# Nanobody mutations against a carrier domain-containing protein

The target is a carrier domain-containing protein.

Target sequence: MSVKSARPRPAEQTRTGDPVTENRAAVCKAAYERPADELEEQVACVIAEVLDVDLVGRRDSFYDFGGTSLAAIRICARIERRLGLRVDPAWLLEHDELADFAEQIRLGAA

Starting nanobody, numbered sequentially rather than by an antibody scheme: QVQLVESGGGLVQPGGSLRLSCAASGFTFSDAFLTWVRQAPGKGPEWIADIYGDLTEPRDDSTKGRFTISRDNAKNTLYLQMTSLKPEDTALYYCTARDLSGGSWYNSPDYRGPGTQVTVSS

Predicted structure:
């Protein structure tokens, strides 16, 4: 996957003064399903931070929260730093549900 | 050989300002994903801000609007402007660079510097 083709979201998704955090229910129509384990929970936390949402369910799509190639890079950089795991933005771009992305991380760690 | 060398740290009083620099060599600076990270004693590393191209994302938790990341490609230097410093900002601050000139994140080298100490104390 080439990261040079990343196209970030428009600037209106900024962090000005206090955080502008979106309620998941306003963005995502599906019922919330909590992360299934510690990895999913930690990954969900990173995704929520980068995309400025209050929480991310295990069946939620990265794209439904406005995910972009740049956001995927930022998410992966933070996961690598916090968790010491090797990850690839292509995995998130291709496997956009939280649970599916976490599974790619588990497979890459093997 | 790749080098990242931070400078500009030191002892500063609460409310003060510092400008950290990270001088880079040995890789394609303009195509790098660059970050500032800090690590306080007894804590894990904390992401501060990142920049790629002219796009930035400051973390707005504990540094909320007080820290600004920037870069000067002509000087191969990354900056962190810090204002309204607080004792809880005391940490080792280091930069990281992931050289994306080869076009692949997974195989791209990830470099980090030794850091510069910032101590905020009255």

All structures and outcomes here are computed predictions, and none has been tested by experiment.

## CDR2 and the other loops

Is the target predicted to be bound less tightly after the nanobody mutations L55→E + S108→A?

Result: No, the prediction is for tighter binding. In CDR2, E55 keeps the leucine's contact with target L70 and adds a backbone hydrogen bond to target R74. In CDR3, A108 grazes target R86, where serine has no steady contact. An acid near an arginine is a plausible benefit, but the mutations come together and the pose shifts, so neither can take the credit alone. This mutant becomes the baseline, the design on which further mutations are made.

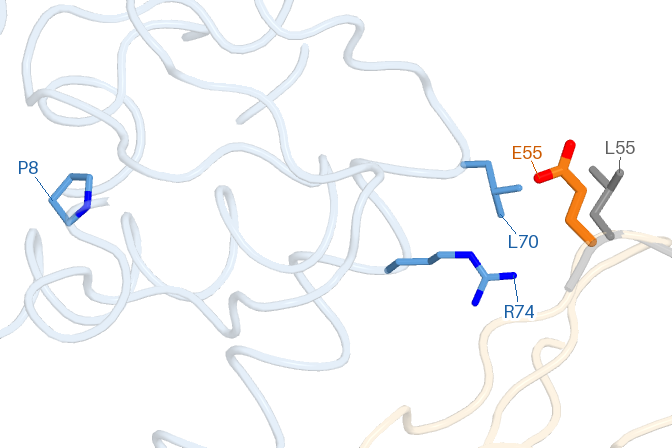
L55→E beside target P8, L70 and R74, with the old side chain in gray, the new one in orange and target residues in blue. Each close-up shows one of several predicted models, with close polar atoms joined by dashes; the description keeps to bonds found in a majority of the models.

Is F33→M + E57→D bad news for predicted binding?

Result: Yes, it is bad news in the model. In CDR1, M33 retains the phenylalanine's contacts with target I73 and A77 and also reaches R74. In CDR2, E57 forms salt bridges with target R74 and R78, whereas the shorter D57, in a shifted pose, still lies against R74 but bridges only to R78. The lost bridge or the lost aromatic ring could be responsible. The baseline stays.

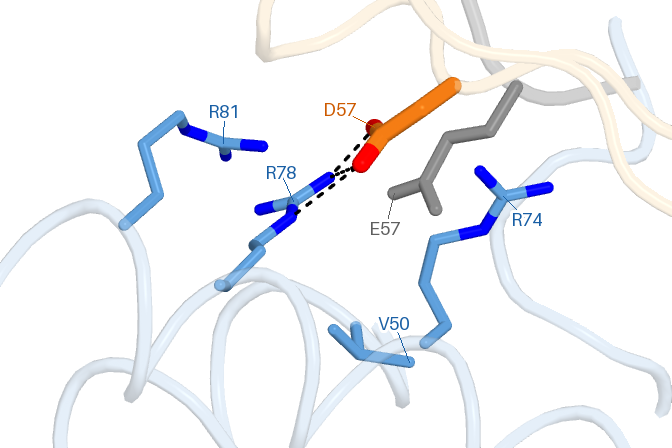
E57→D with target V50, R74, R78 and R81.

If the binder carried Y52→M + W105→L, would its predicted binding get stronger?

Result: No, it is expected to weaken greatly. In the baseline, binder Y52 rests on target L70. Binder W105, in CDR3, lies against target I73, A77, E80 and P89 and hydrogen-bonds to E80 and the V87 backbone. The mutant cannot be placed reliably on the target, so its contacts are unknown. Leucine has neither tryptophan's broad ring nor its side-chain hydrogen-bond donor, making it the likelier cause, though this pair cannot prove that. Both mutations are dropped.

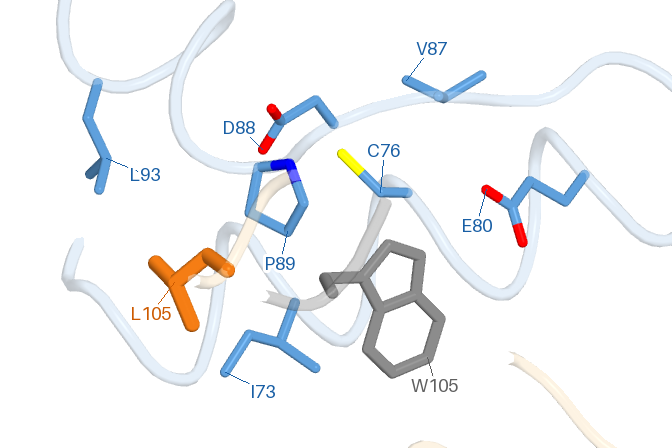
W105→L among target I73, C76, E80, V87, D88, P89 and L93.

Is the nanobody a worse predicted binder than the baseline after E57→W?

Result: No, it is predicted to bind better. Binder position 57 gives up its salt bridges to target R74 and R78 and lays a tryptophan against both. The pose adjusts, and binder framework residue W47 gains a contact with target A77. Arginine offers a long aliphatic stem and a flat cationic tip, both good partners for an aromatic ring, which may be why broad contact outweighs charge pairing here. W57 joins the baseline.

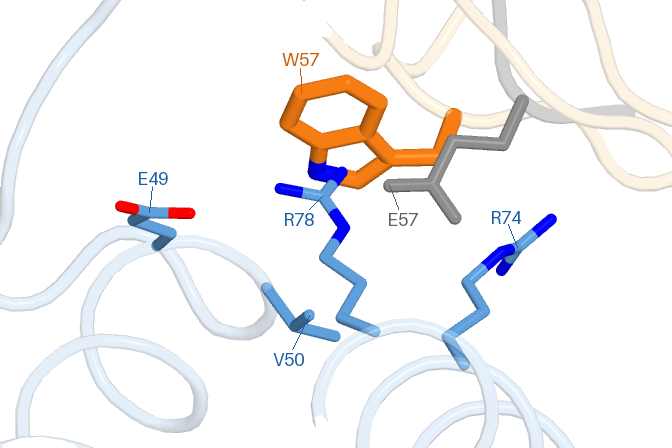
E57→W with target E49, V50, R74 and R78.

If you tried W57→D, what outcome for binding would you anticipate?

Result: A predicted decline. Binder D57 still touches target R74 and makes a salt bridge to R78, but the ring spanning both arginines is gone. The pose moves, and binder W47 loses target A77. A salt bridge at this position apparently does not repay the lost surface, so the baseline keeps W57.

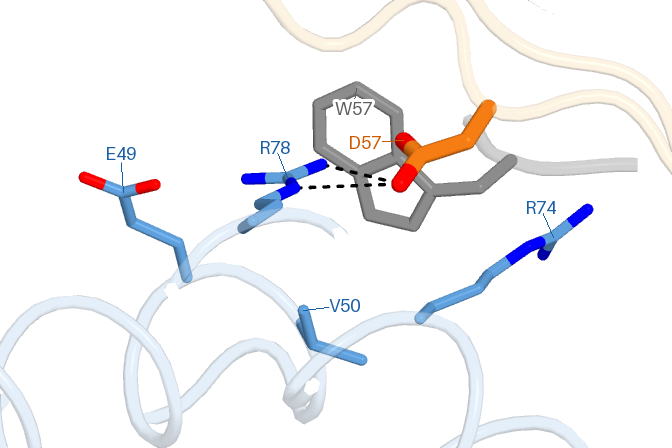
W57→D with target E49, V50, R74 and R78.

## Charged residues along the target helix

Does predicted binding survive D50→Q intact?

Result: No, it weakens sharply in the model. Binder D50, in CDR2, sits against target R74 and forms a salt bridge with it. With glutamine, no dependable binding arrangement emerges. The amide can hydrogen-bond but is longer and uncharged, which suggests that position 50 depends on aspartate's charge, its compact size or both. D50 stays.

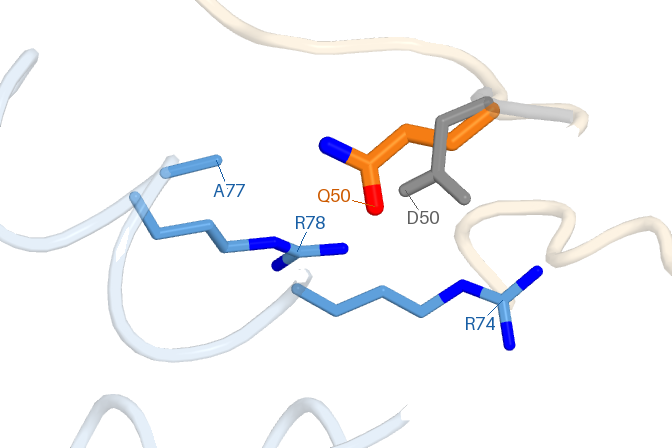
D50→Q laid onto the baseline's pose, with target R74, A77 and R78.

Will the modelled nanobody hold the target less tightly after D110→E?

Result: Yes, it is predicted to hold less tightly. Either acid at this CDR3 position forms a salt bridge with target R81, so the contacts do not explain the decline. Glutamate's extra methylene might make the same bridge costlier to hold in place, but that is conjecture. The baseline keeps D110.

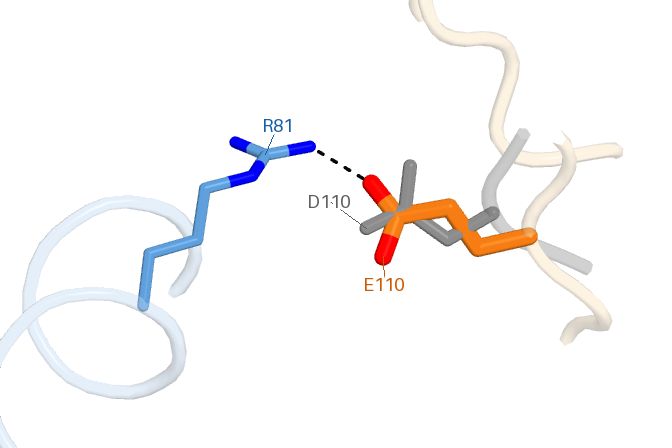
D110→E beside target R81.

May I ask whether R98→Q is bad news for computed binding?

Result: Yes, the prediction is very bad news. Binder R98, in CDR3, forms a salt bridge with target E80, although it also lies near the positive target R86. Q98 only brushes target A77 and E80, and the pose shifts. The bridge seems to be worth much more than any relief from repulsion between the arginines. R98 stays.

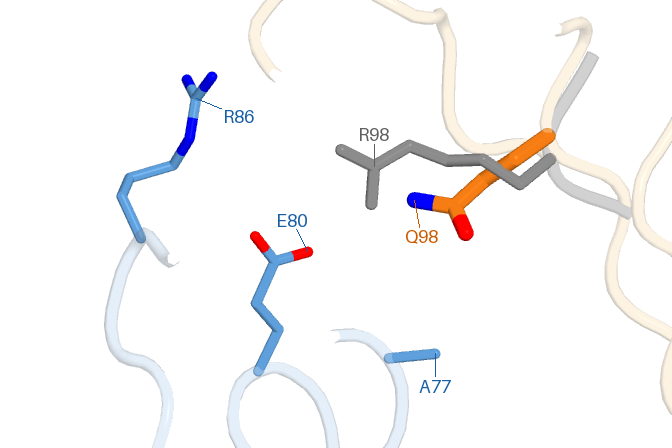
R98→Q with target A77, E80 and R86.

Would modelled binding get stronger if the binder carried D50→E + R98→S?

Result: No, it is predicted to be far weaker. The baseline uses these positions for salt bridges to target R74 and E80, and the mutant has no trustworthy placement. Glutamate preserves the charge at 50 but changes its reach, while serine at 98 is short and neutral. The single mutation R98→Q suggests that losing the arginine could be enough, so whether E50 is tolerated remains open. Neither mutation is kept.

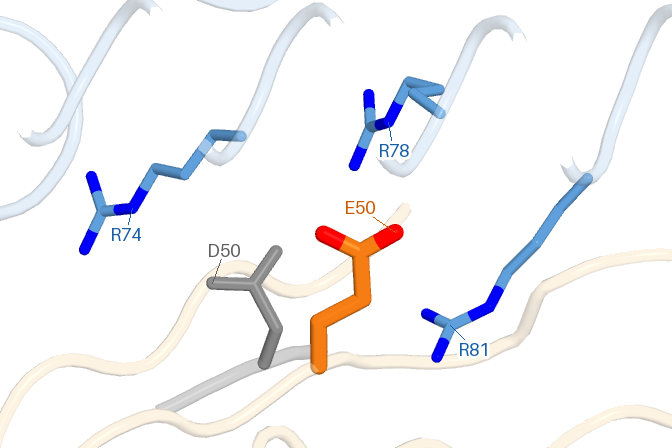
D50→E with target R74, R78 and R81.

Does W105→V + D110→R make a worse predicted binder than the baseline?

Result: Yes, it is computed to bind far worse. Its position on the target is too uncertain to give contacts. Valine is probably too small to cover the tryptophan's patch on target I73, A77, E80 and P89. Arginine at binder position 110 puts a positive charge where an acid pairs with target R81. Either could be damaging, and their effects cannot be separated. The baseline is unchanged.

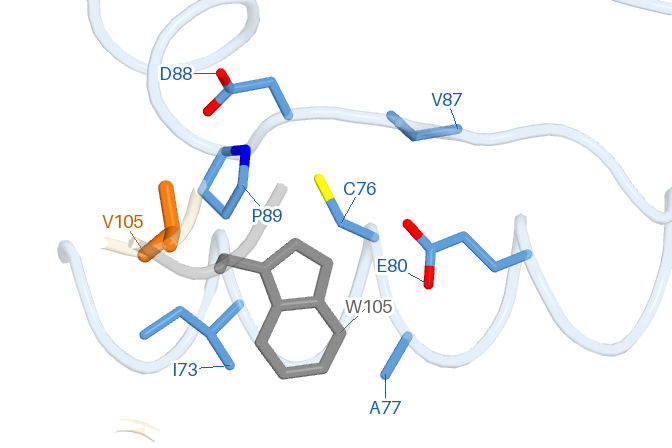
W105→V laid onto the baseline's pose, with target I73, C76, A77, E80, V87, D88 and P89.

## Around target L70 and the R86 loop

What would you anticipate for binding with E55→D?

Result: A predicted improvement. Binder D55 keeps the contact with target L70 and the backbone hydrogen bond to target R74, and adds a salt bridge to that arginine. The charge is the same, so the shorter side chain presumably places its carboxylate better. Target R74 now pairs with both binder D50 and D55. D55 enters the baseline.

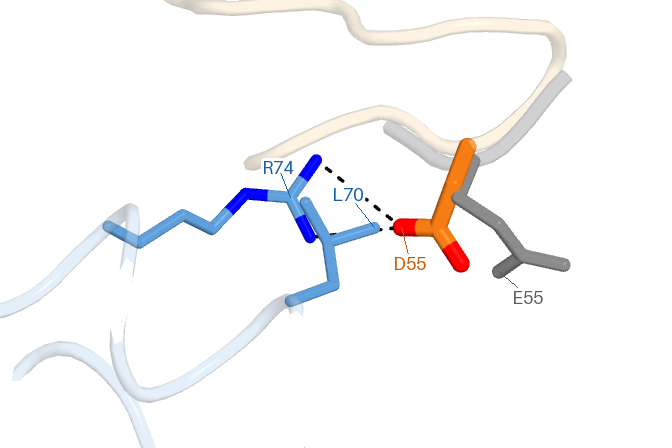
E55→D with target L70 and R74.

Does computed binding come through Y106→W intact?

Result: Yes, it is predicted to stay about the same. Binder Y106, in CDR3, lies against target R86, D88 and W91. In a shifted pose, tryptophan keeps these contacts, reaches target V87 and makes a backbone hydrogen bond to R86. The additions bring no clear gain, perhaps because tyrosine already supplies the aromatic surface this patch can use. The baseline keeps Y106.

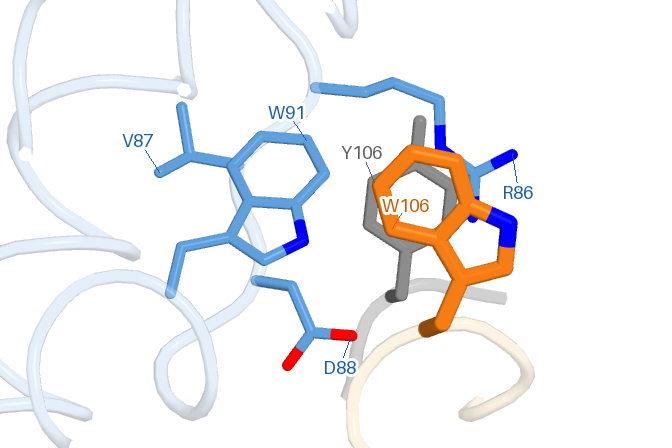
Y106→W with target R86, V87, D88 and W91.

Is the target expected to be bound less tightly after D55→E + T56→Y?

Result: Yes, much less tightly in the prediction. Binder E55 touches target L70 and S5 but lacks the aspartate's salt bridge and backbone hydrogen bond to target R74. Binder position 56 only skims R74 as either threonine or tyrosine. Returning to glutamate undoes an earlier gain, and the bulky tyrosine may contribute to the accompanying change of pose, though it is not tested alone. Both mutations are discarded.

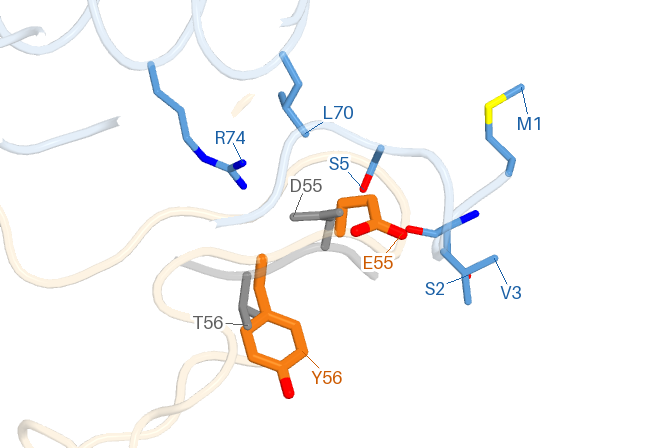
D55→E + T56→Y with target M1, S2, V3, S5, L70 and R74.

Is D55→N + R98→H bad news for modelled binding?

Result: Yes, the predicted loss is large. Binder N55 loses the bonds to target R74 and scarcely reaches L70, while binder H98 has only glancing contact with target E80 and R86. As the pose moves, binder P45, W57 and W105 gain contacts with target R81, L70 and C76, respectively. Meanwhile, binder W47 leaves target A77 and R81, and binder D50 no longer nestles against R74. Replacing charged partners with largely neutral ones probably costs more than the new contacts return, though each mutation's share is unknown. The baseline stands.

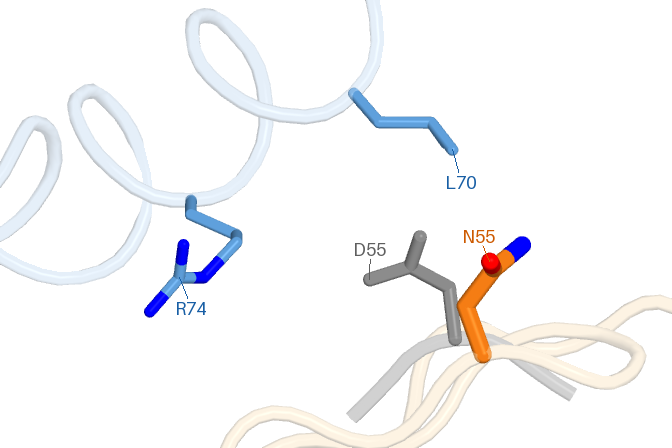
D55→N with target L70 and R74.

If the binder carried Y52→M alone, would its predicted binding get stronger?

Result: No, it is expected to stay about the same. Methionine rests on target L70 as tyrosine does, so a nonpolar contact seems sufficient here. Although the baseline has changed since Y52→M + W105→L, this points to W105→L as the main cause of that mutant's large decline. Y52 is retained.

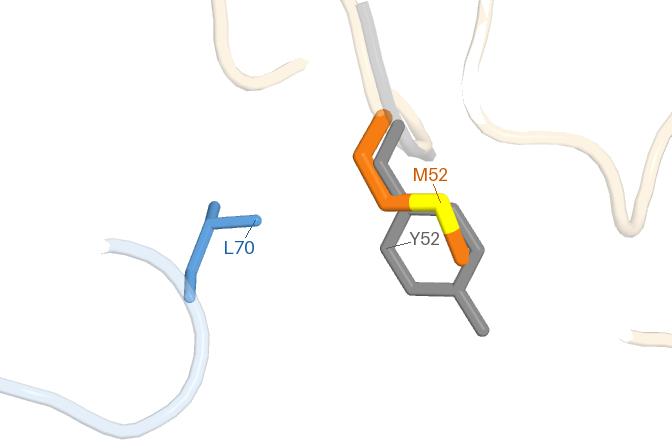
Y52→M beside target L70.

Is the nanobody a worse predicted binder than the baseline after A108→E?

Result: No, it is modelled to bind about the same. Binder A108 only grazes target R86, whereas E108 makes a backbone hydrogen bond to it. The pose shifts, and binder R59 meets target R7. The new acid forms no salt bridge, which fits a peripheral position where the side chain matters little. A108 stays.

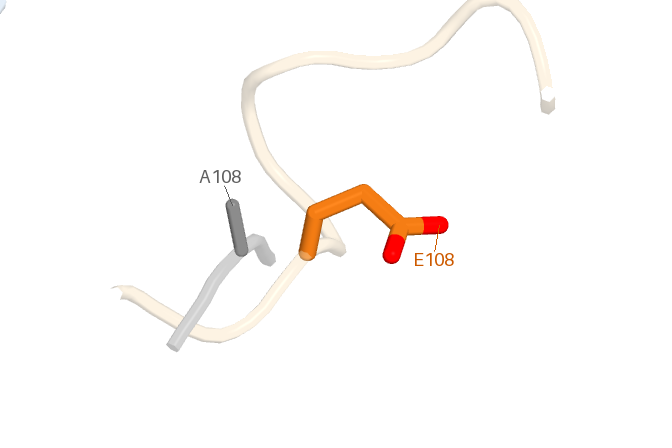
A108→E, with no target residue close enough to be drawn.

## The interface as a whole

The best design overall is the baseline established by E55→D. It differs from the start by L55→D + E57→W + S108→A and is predicted to bind far better, with a confidently modelled interface.

Final sequence: QVQLVESGGGLVQPGGSLRLSCAASGFTFSDAFLTWVRQAPGKGPEWIADIYGDDTWPRDDSTKGRFTISRDNAKNTLYLQMTSLKPEDTALYYCTARDLSGGSWYNAPDYRGPGTQVTVSS

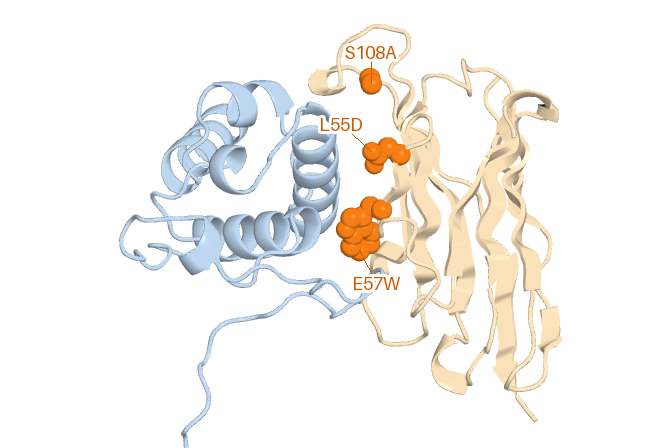
The whole final complex, with the target in pale blue, the binder in pale orange and the side chains that differ from the start as orange spheres.

The predictions favor a binder that meets the target's arginine-rich helix with short acids and broad aromatic rings. Aspartates at binder positions 50 and 55 pair with target R74, and aspartate is preferred to glutamate at 110, near target R81. Binder position 98 favors arginine, which pairs with target E80.

Tryptophan at binder position 57 covers target R74 and R78 and fares better than either acid. Binder W105 spans target I73, A77, E80 and P89 and appears central, although it is only ever replaced alongside another mutation. Binder F33 and W47 add contact along the helix, but their individual importance is untested. There is more latitude at binder positions 52 (tyrosine or methionine), 106 (tyrosine or tryptophan) and 108 (alanine or glutamate).

The predictions argue against neutralizing binder D50 or R98, shrinking W57 or probably W105, and treating aspartate and glutamate as interchangeable. Neutralizing D55, reversing the charge at 110 and adding bulk at 56 are also suspect, though that evidence comes only from paired mutations.